Student: The target is MIP18 family-like domain-containing protein.

Target sequence: MTQPSDHGIAAPTTMILHGEVRSIDQFAEDEAALMEAIIAGLRTVTDPEIPVNIYDLGLIYRIELKDDGVVEIDMTLTAPGCPVAGQMLGWVQQAVGVVEGVSDVKMKLVFDPPWDKSRMSDEVQLELGLI

Starting binder sequence: EPPFFAGIPPEIREKAREQFEQSIKENGKPSIEIGFSYKDLKGDDDDDDAIQYYYQLIDAKVYLYYYYQ

Computed backbone of the complex, before any changes:
Amino acid sequence: MTQPSDHGIAAPTTMILHGEVRSIDQFAEDEAALMEAIIAGLRTVTDPEIPVNIYDLGLIYRIELKDDGVVEIDMTLTAPGCPVAGQMLGWVQQAVGVVEGVSDVKMKLVFDPPWDKSRMSDEVQLELGLI
Amino acid sequence: EPPFFAGIPPEIREKAREQFEQSIKENGKPSIEIGFSYKDLKGDDDDDDAIQYYYQLIDAKVYLYYYYQ
């Protein structure tokens, strides 16, 4: 579980490789390139209520690179009762599933910890008028 | 009921309740795991219908999760 952001820095997504939490700088070059491509794909998906991509919004709690090209993603929602939650998960799965090297994308909706705006950087929050 | 939930077919809402209740029996708490694969949804002419079914099922389960918090 990632902690909420501290003093204006966005909350980090937990990244898991070979079953262990790792910083991206601990990835081999090909694995780092894969994770970066996955994140780029996630940045193409925009929340329908807050006009920020879902990665910079802090909705992605965990990305795990499994062996064999399977990617697991834990994500959350900005608000209760999102009327398009299923479609948004589909957008995420498609955006990551087309990345070269990804064989399957397994998604989990998680609600603990609850999302709040502090998962975004102070700069993003100021641009949205939230602080 | 919210308008988007009322628009979900009754059969899908019933299925969502079954899965929600089953998750409580199995895990002691409600859970929403989405294990569908994009490639498993690619098929013949029924591809879009299968995808819409899963979207609506997910939407129904999300509603139940928040309603029963």
């Amino acid at each position: 579980m990632t902690q909420p952001s501290d003093h204006g820095i966005a909350a980090p997504t937990t990244m898991i490789l070979h079953g262990e939490v790792r910083s991206i700088d601990q990835f081999a070059e090909d694995e780092a390139a894969l994770m970066e491509a996955i994140i780029a794909g996630l940045r193409t998906v925009t929340d329908p209520e807050i006009p920020v991509n879902i990665y910079d919004l802090g909705l992605i709690y965990r990305i795990e690179l499994k062996d064999d090209g399977v990617v697991e993603i834990d994500m959350t929602l900005t608000a209760p009762g999102c009327p398009v939650a299923g479609q948004m998960l589909g957008w995420v799965q498609q955006a990551v599933g087309v990345v070269e090297g990804v064989s399957d994308v397994k998604m989990k909706l998680v609600f603990d910890p609850p999302w709040d705006k502090s998962r975004m950087s102070d700069e993003v929050q100021l641009e949205l008028g939230l602080i | 009921e919210p308008p988007f939930f009322a628009g979900i077919p009754p059969e899908i809402r019933e299925k969502a309740r079954e899965q929600f209740e089953q998750s409580i029996k199995e895990n002691g708490k409600p859970s929403i795991e989405i294990g569908f694969s994009y490639k498993d949804l690619k098929g013949d002419d029924d591809d879009d219908d299968a995808i819409q079914y899963y979207y609506q099922l997910i939407d129904a389960k999300v509603y139940l999760y928040y309603y029963y918090q």

Tutor: The structures and binding effects we discuss are all predictions, not experimental measurements.

Student: What does the first trial, Y38A/D59V, do to the binder?

Tutor: The predicted effect is negative. In the starting binder, loop residue Y38 rests against target Q94, while D59 in helix 3 hydrogen-bonds to the backbone of target A85 and G86. The variant has no reliable placement. Valine's side chain cannot make those bonds, a plausible cost, though either swap could be responsible.

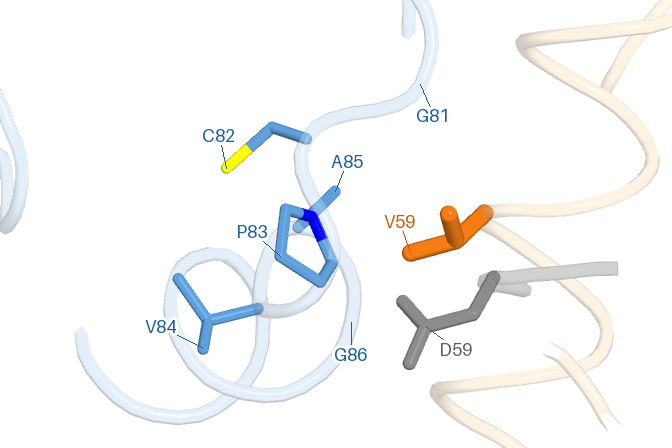
D59V beside target G81 through G86, with the old side chain gray, the new one orange and target residues blue. In every panel, a dashed line is a polar contact in that particular model; only those that persist from model to model count as bonds in the text.

Student: How does S31V fare?

Tutor: It ranks worse. Binder S31 lies in the loop without a lasting target contact, and the valine version cannot be placed with confidence, so the contacts offer no explanation.

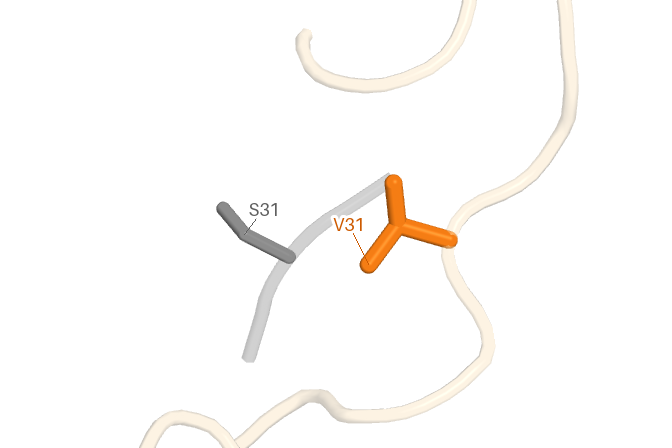
S31V overlaid on the earlier design's pose, with no target residue near enough to draw.

Student: What about G35N/Y38Q?

Tutor: The pair is predicted to be harmless but no help, so the starting design remains the running best. Binder G35 grazes target M107, whereas asparagine finds no steady partner. Position 38 trades target Q94 for G97 and a backbone hydrogen bond to target D104, while binder Y66 loses target F111. The gains and losses may cancel.

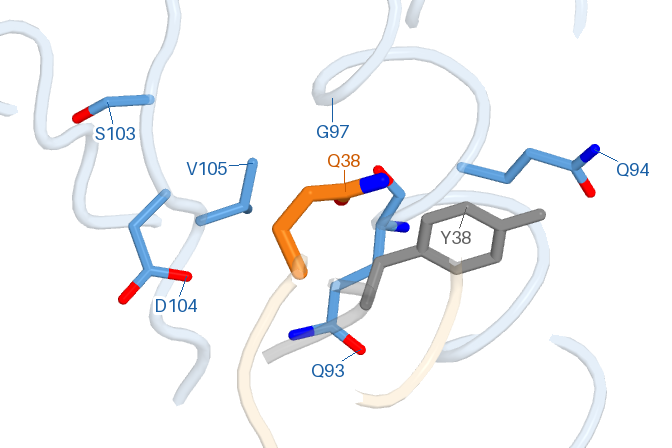
Y38Q among target Q93, Q94, G97 and D104.

Student: And I58V/K61F, both in helix 3?

Tutor: This trial is predicted to improve binding and becomes the running best. The smaller V58 keeps target A85 and G86 but gives up L89. Where K61 has no steady contact, F61 meets target F111, and pairing aromatic rings may bury useful nonpolar surface, although neither swap is tested alone. Elsewhere, binder K29 gains a salt bridge to target D112 and binder S31 reaches target K108, while binder F4 and I32 lose target G81 and F111, respectively.

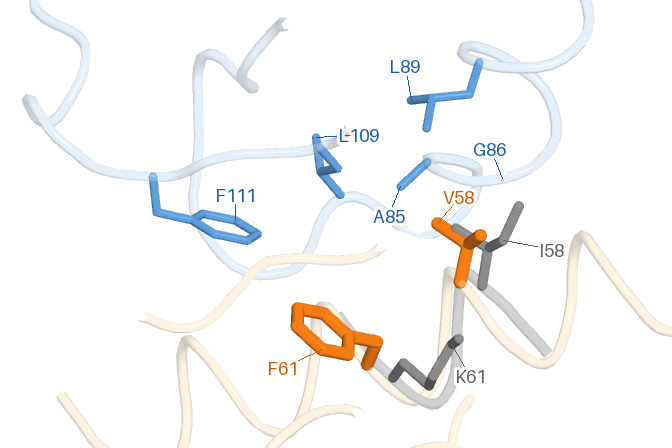
I58V/K61F with target A85, G86, L89, L109 and F111.

Student: With those carried forward, what does Y55L/V62K do?

Tutor: It is predicted to impair binding. Binder Y55 lies across target G86, Q87 and G90, and binder V62 nestles against target L77 and A85. The variant's contacts are uncertain. A charge among those nonpolar neighbours could be costly, as could losing a flat ring over the glycines.

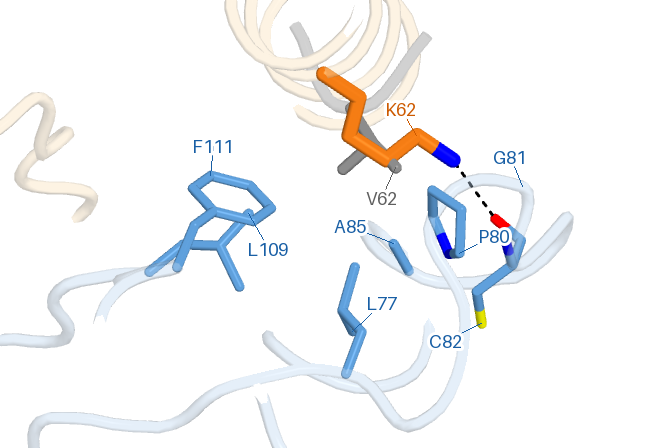
V62K near target L77, P80, A85 and F111.

Student: What comes of I32Y/Y66M?

Tutor: It ranks about the same and is not kept. Tyrosine preserves position 32's packing and backbone hydrogen bond with target L109. Methionine retains target P80 but drops Y66's packing and hydrogen bond with target A79. New contacts elsewhere, including binder Y65 with target P80, may compensate.

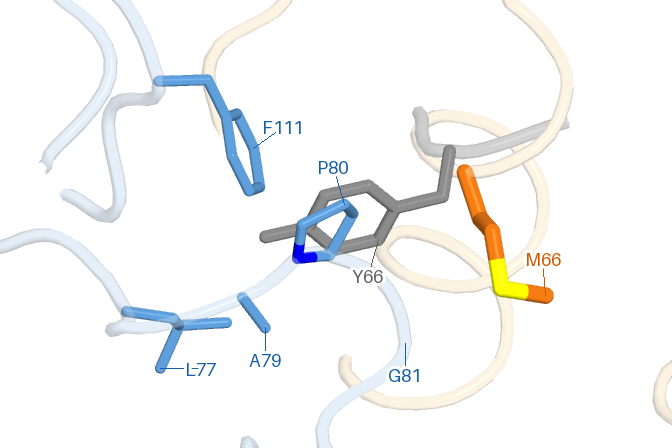
Y66M beside target A79, P80 and F111.

Student: And I32L/Y38R?

Tutor: The predicted effect is neutral, leaving the running best unchanged. Binder L32 keeps the backbone bond to target L109 without the packing, and R38 only brushes target Q93 where tyrosine leans on Q94. Neither original side chain seems indispensable.

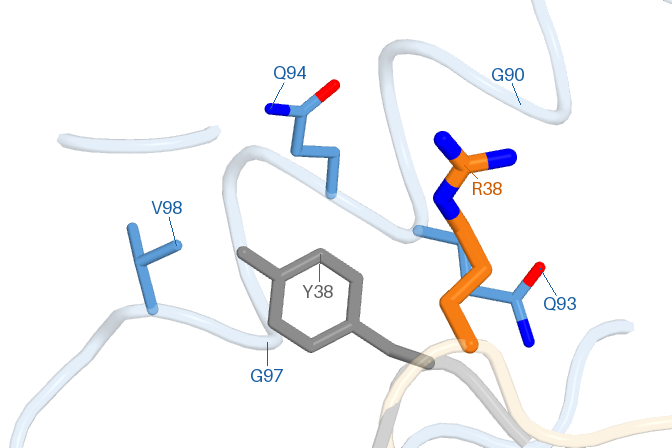
Y38R near target Q93, Q94 and G97.

Student: How about I32G/Y65F?

Tutor: That is a far poorer predicted binder, with no dependable bound arrangement. Binder I32 normally sits against target L109, and binder Y65 against target F111. Glycine removes a side chain and may loosen the backbone pairing, but the loss of Y65's hydroxyl could also matter.

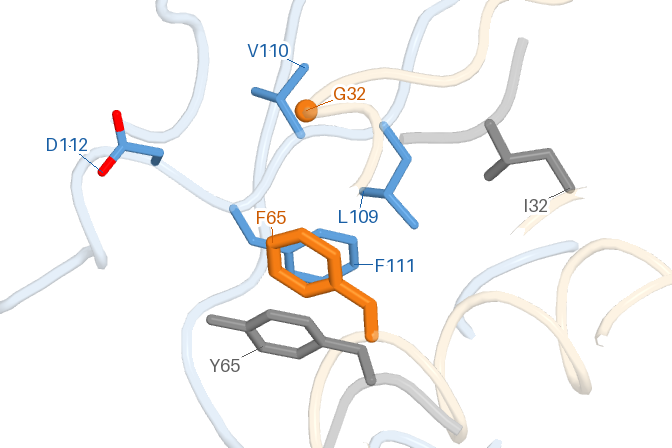
I32G/Y65F overlaid on the earlier design's pose, beside target L109 through D112.

Student: What happens with I32V/F61D?

Tutor: It ranks worse. The original residues touch target L109 and F111, respectively, and their replacements cannot be confidently located. Aspartate offers a charge where a ring meets a ring, probably a poor exchange, though shortening I32 may contribute.

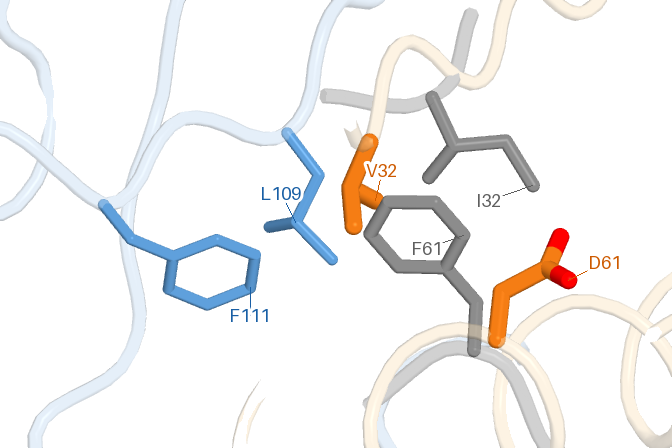
I32V/F61D with target L109 and F111.

Student: And S31P/Y55E?

Tutor: The predicted effect is strongly negative. Binder S31 touches target K108 in the running best, and binder Y55 covers the target helix around G86, but the variant has no trustworthy placement. Proline may distort the loop, and glutamate may cover that helix poorly.

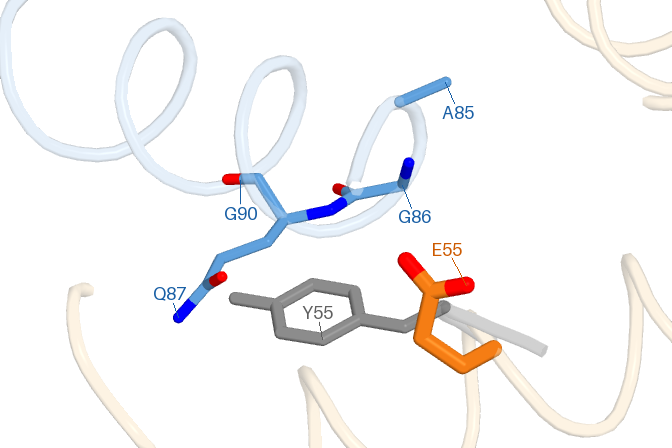
Y55E overlaid on the earlier design's pose, near target G86, Q87 and G90.

Student: What does I32W/V58L give?

Tutor: A poorer predicted binder, whose contacts are unresolved. Binder I32 fits against target L109, and binder V58 against target A85 and G86. Both swaps add bulk, so crowding is possible. Since isoleucine also fits at 58 in the starting design, shape may matter there as much as size.

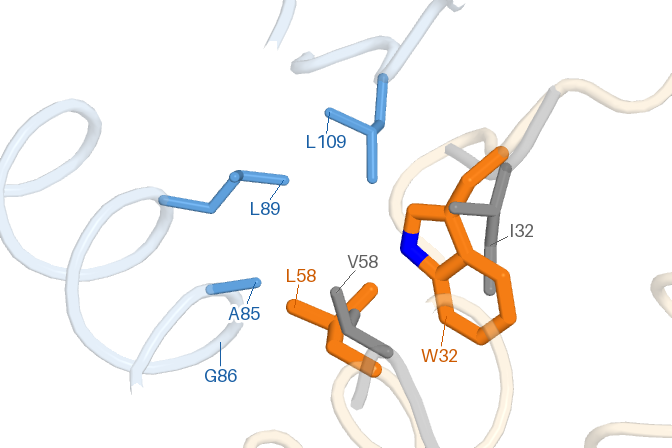
I32W/V58L beside target A85, G86, L89 and L109.

Student: How does K39R/Y55H compare?

Tutor: It ranks level with the running best and is set aside. Arginine loses K39's contact with target S103. Histidine gives up target G90 but still covers G86 and Q87, adding a hydrogen bond to the G86 backbone. A smaller ring apparently serves here.

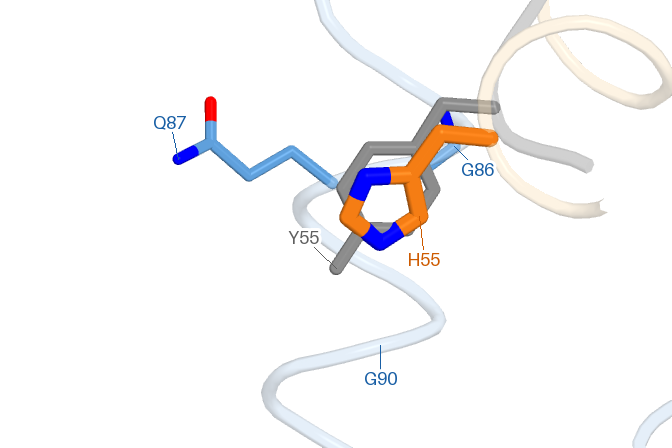
Y55H against target G86, Q87 and G90.

Student: And Y55V/V62G?

Tutor: These swaps are predicted to be very harmful, and no convincing complex emerges. They remove the ring over target G86 and Q87 and the side chain against target L77 and A85. Lost packing is a likely cause, and glycine may also destabilize helix 3.

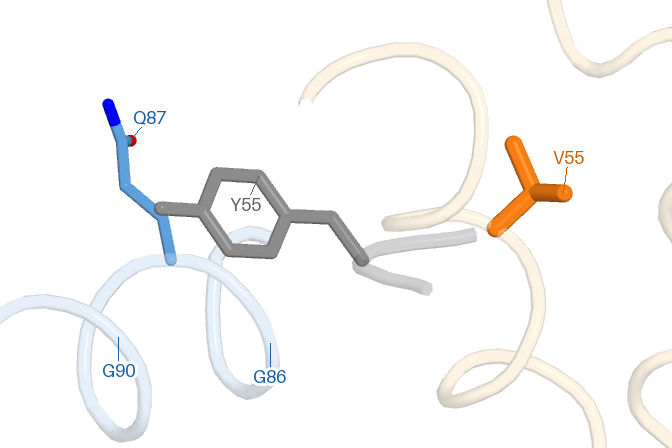
Y55V overlaid on the earlier design's pose, with target G86, Q87 and G90.

Student: What about Y38T/Y55H?

Tutor: Predicted binding hardly changes, so neither is adopted. Position 38 shifts from target Q94 to Q93, and histidine again covers target G86 and Q87. This supports a preference for a ring at 55, although every nonaromatic replacement there comes with a second swap.

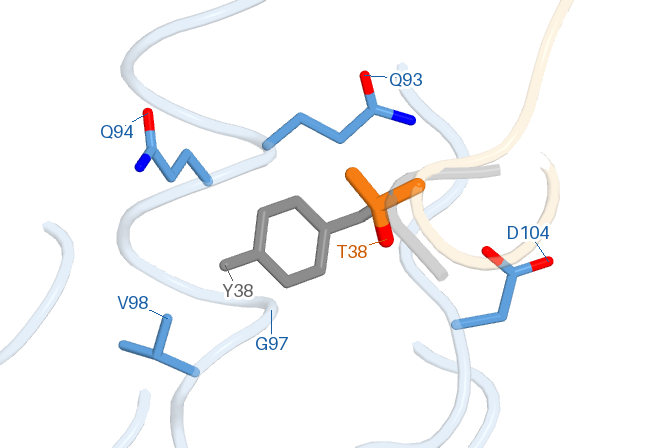
Y38T near target Q93, Q94, G97 and D104.

Student: What does A50L do alone?

Tutor: It is predicted to be helpful and joins the running best. Neither alanine nor leucine at this helix 3 position steadily touches the target, though binder K39 gains contact with target D104. Leucine might stabilize the binder's own fold, but the contacts do not establish a reason.

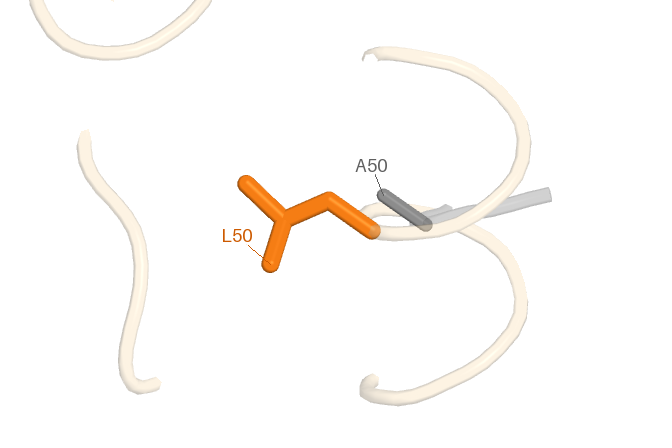
A50L, with no target residue close enough to show.

Student: Building on that, how does I34L/Y67F fare?

Tutor: It ranks far better, and both swaps are carried forward. In the loop, L34 keeps isoleucine's contact with target L89 and backbone bond with target M107, but no longer packs against M107. In helix 3, Y67 rests on target P80, whereas F67 only skims P80 and G81. Binder Y38 gains a backbone hydrogen bond to target Q93. Leucine's different branching may let the loop settle more comfortably, but the swaps' contributions are not separated.

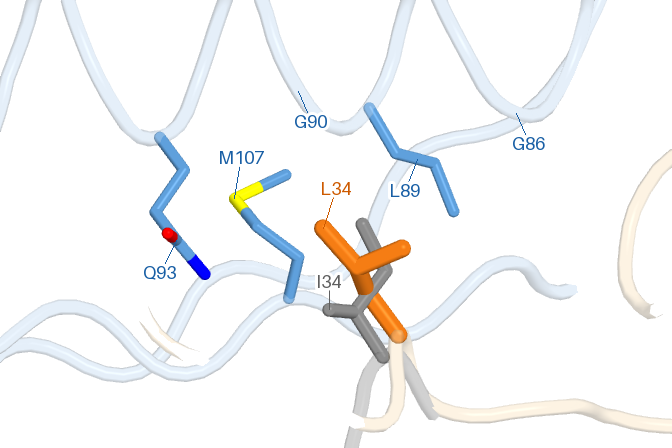
I34L among target L89, Q93 and M107.

Student: And E33D/L34I?

Tutor: This is predicted to impair binding greatly. Binder E33 lies against target K108, while the shorter aspartate scarcely reaches K108 or M107. Isoleucine restores packing against target M107, yet binder Y38 loses its bond to target Q93, and binder V58 loses a contact it has regained with target L89. That fits a preference for leucine at 34, though E33D may share the blame.

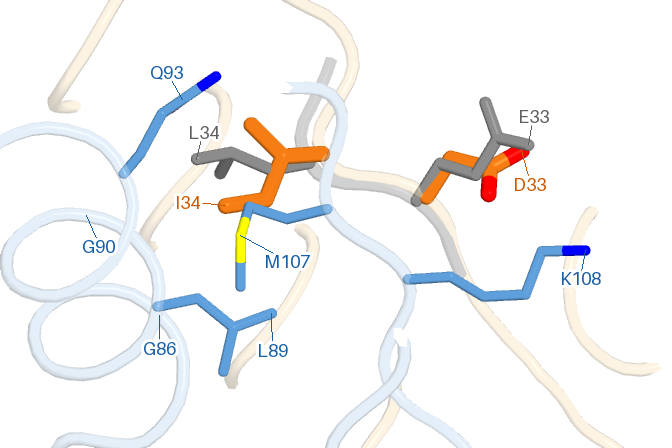
E33D/L34I with target L89, Q93, M107 and K108.

Student: What is the effect of Y38F/D59L?

Tutor: It ranks far worse, with no credible placement. In the running best, Y38 contacts target Q93 and Q94, and D59 bonds to the backbone of target A85 and G86. Position 38 tolerates several other residues, so suspicion falls on D59L. Aspartate suits the exposed backbone NH groups at the start of a helix, which leucine cannot satisfy.

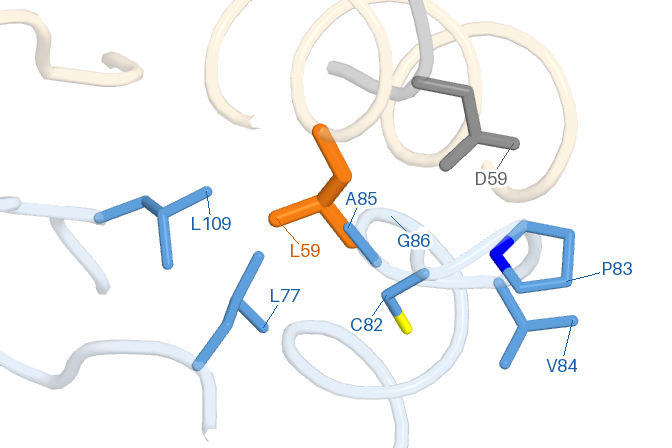
D59L overlaid on the earlier design's pose, near target V84, A85 and G86.

Student: Which design is best overall?

Tutor: The one carrying I34L/A50L/I58V/K61F/Y67F. It ranks far better than the start, and its predicted interface is moderately confident.

Final sequence: EPPFFAGIPPEIREKAREQFEQSIKENGKPSIELGFSYKDLKGDDDDDDLIQYYYQLVDAFVYLYYFYQ

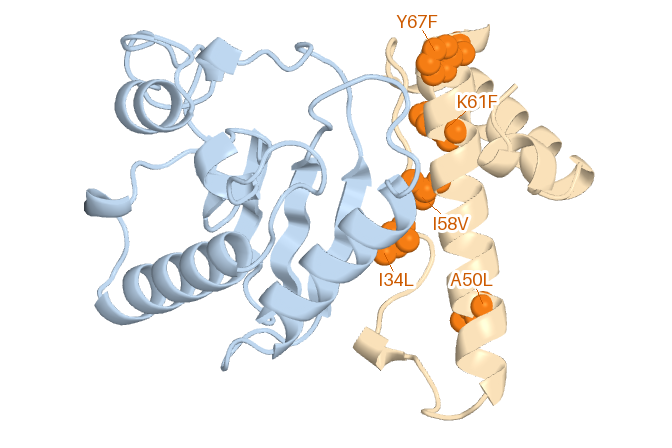
The final complex, with the target pale blue, the binder pale orange and side chains that differ from the start as orange spheres.

Student: So what does this target want from a binder?

Tutor: The predictions favor a loop whose backbone pairs with target L109 and M107 through positions 32 and 34, with leucine at 34 against target L89 and glutamate at 33 beside target K108. Position 38 is more permissive.

On helix 3, they favor a ring at 55 over target G86 and Q87, compact nonpolar side chains at 58 and 62, and aspartate at 59 for the backbone of target A85 and G86. Aromatics at 61, 65 and 66 gather around target F111, and leucine at 50 appears to help indirectly.

They argue against nonpolar residues at 59, acidic ones at 55 or 61, lysine at 62, glycine at 32 or 62, and valine or proline at 31. Most of these lessons come from paired swaps, so they remain inferences about individual positions.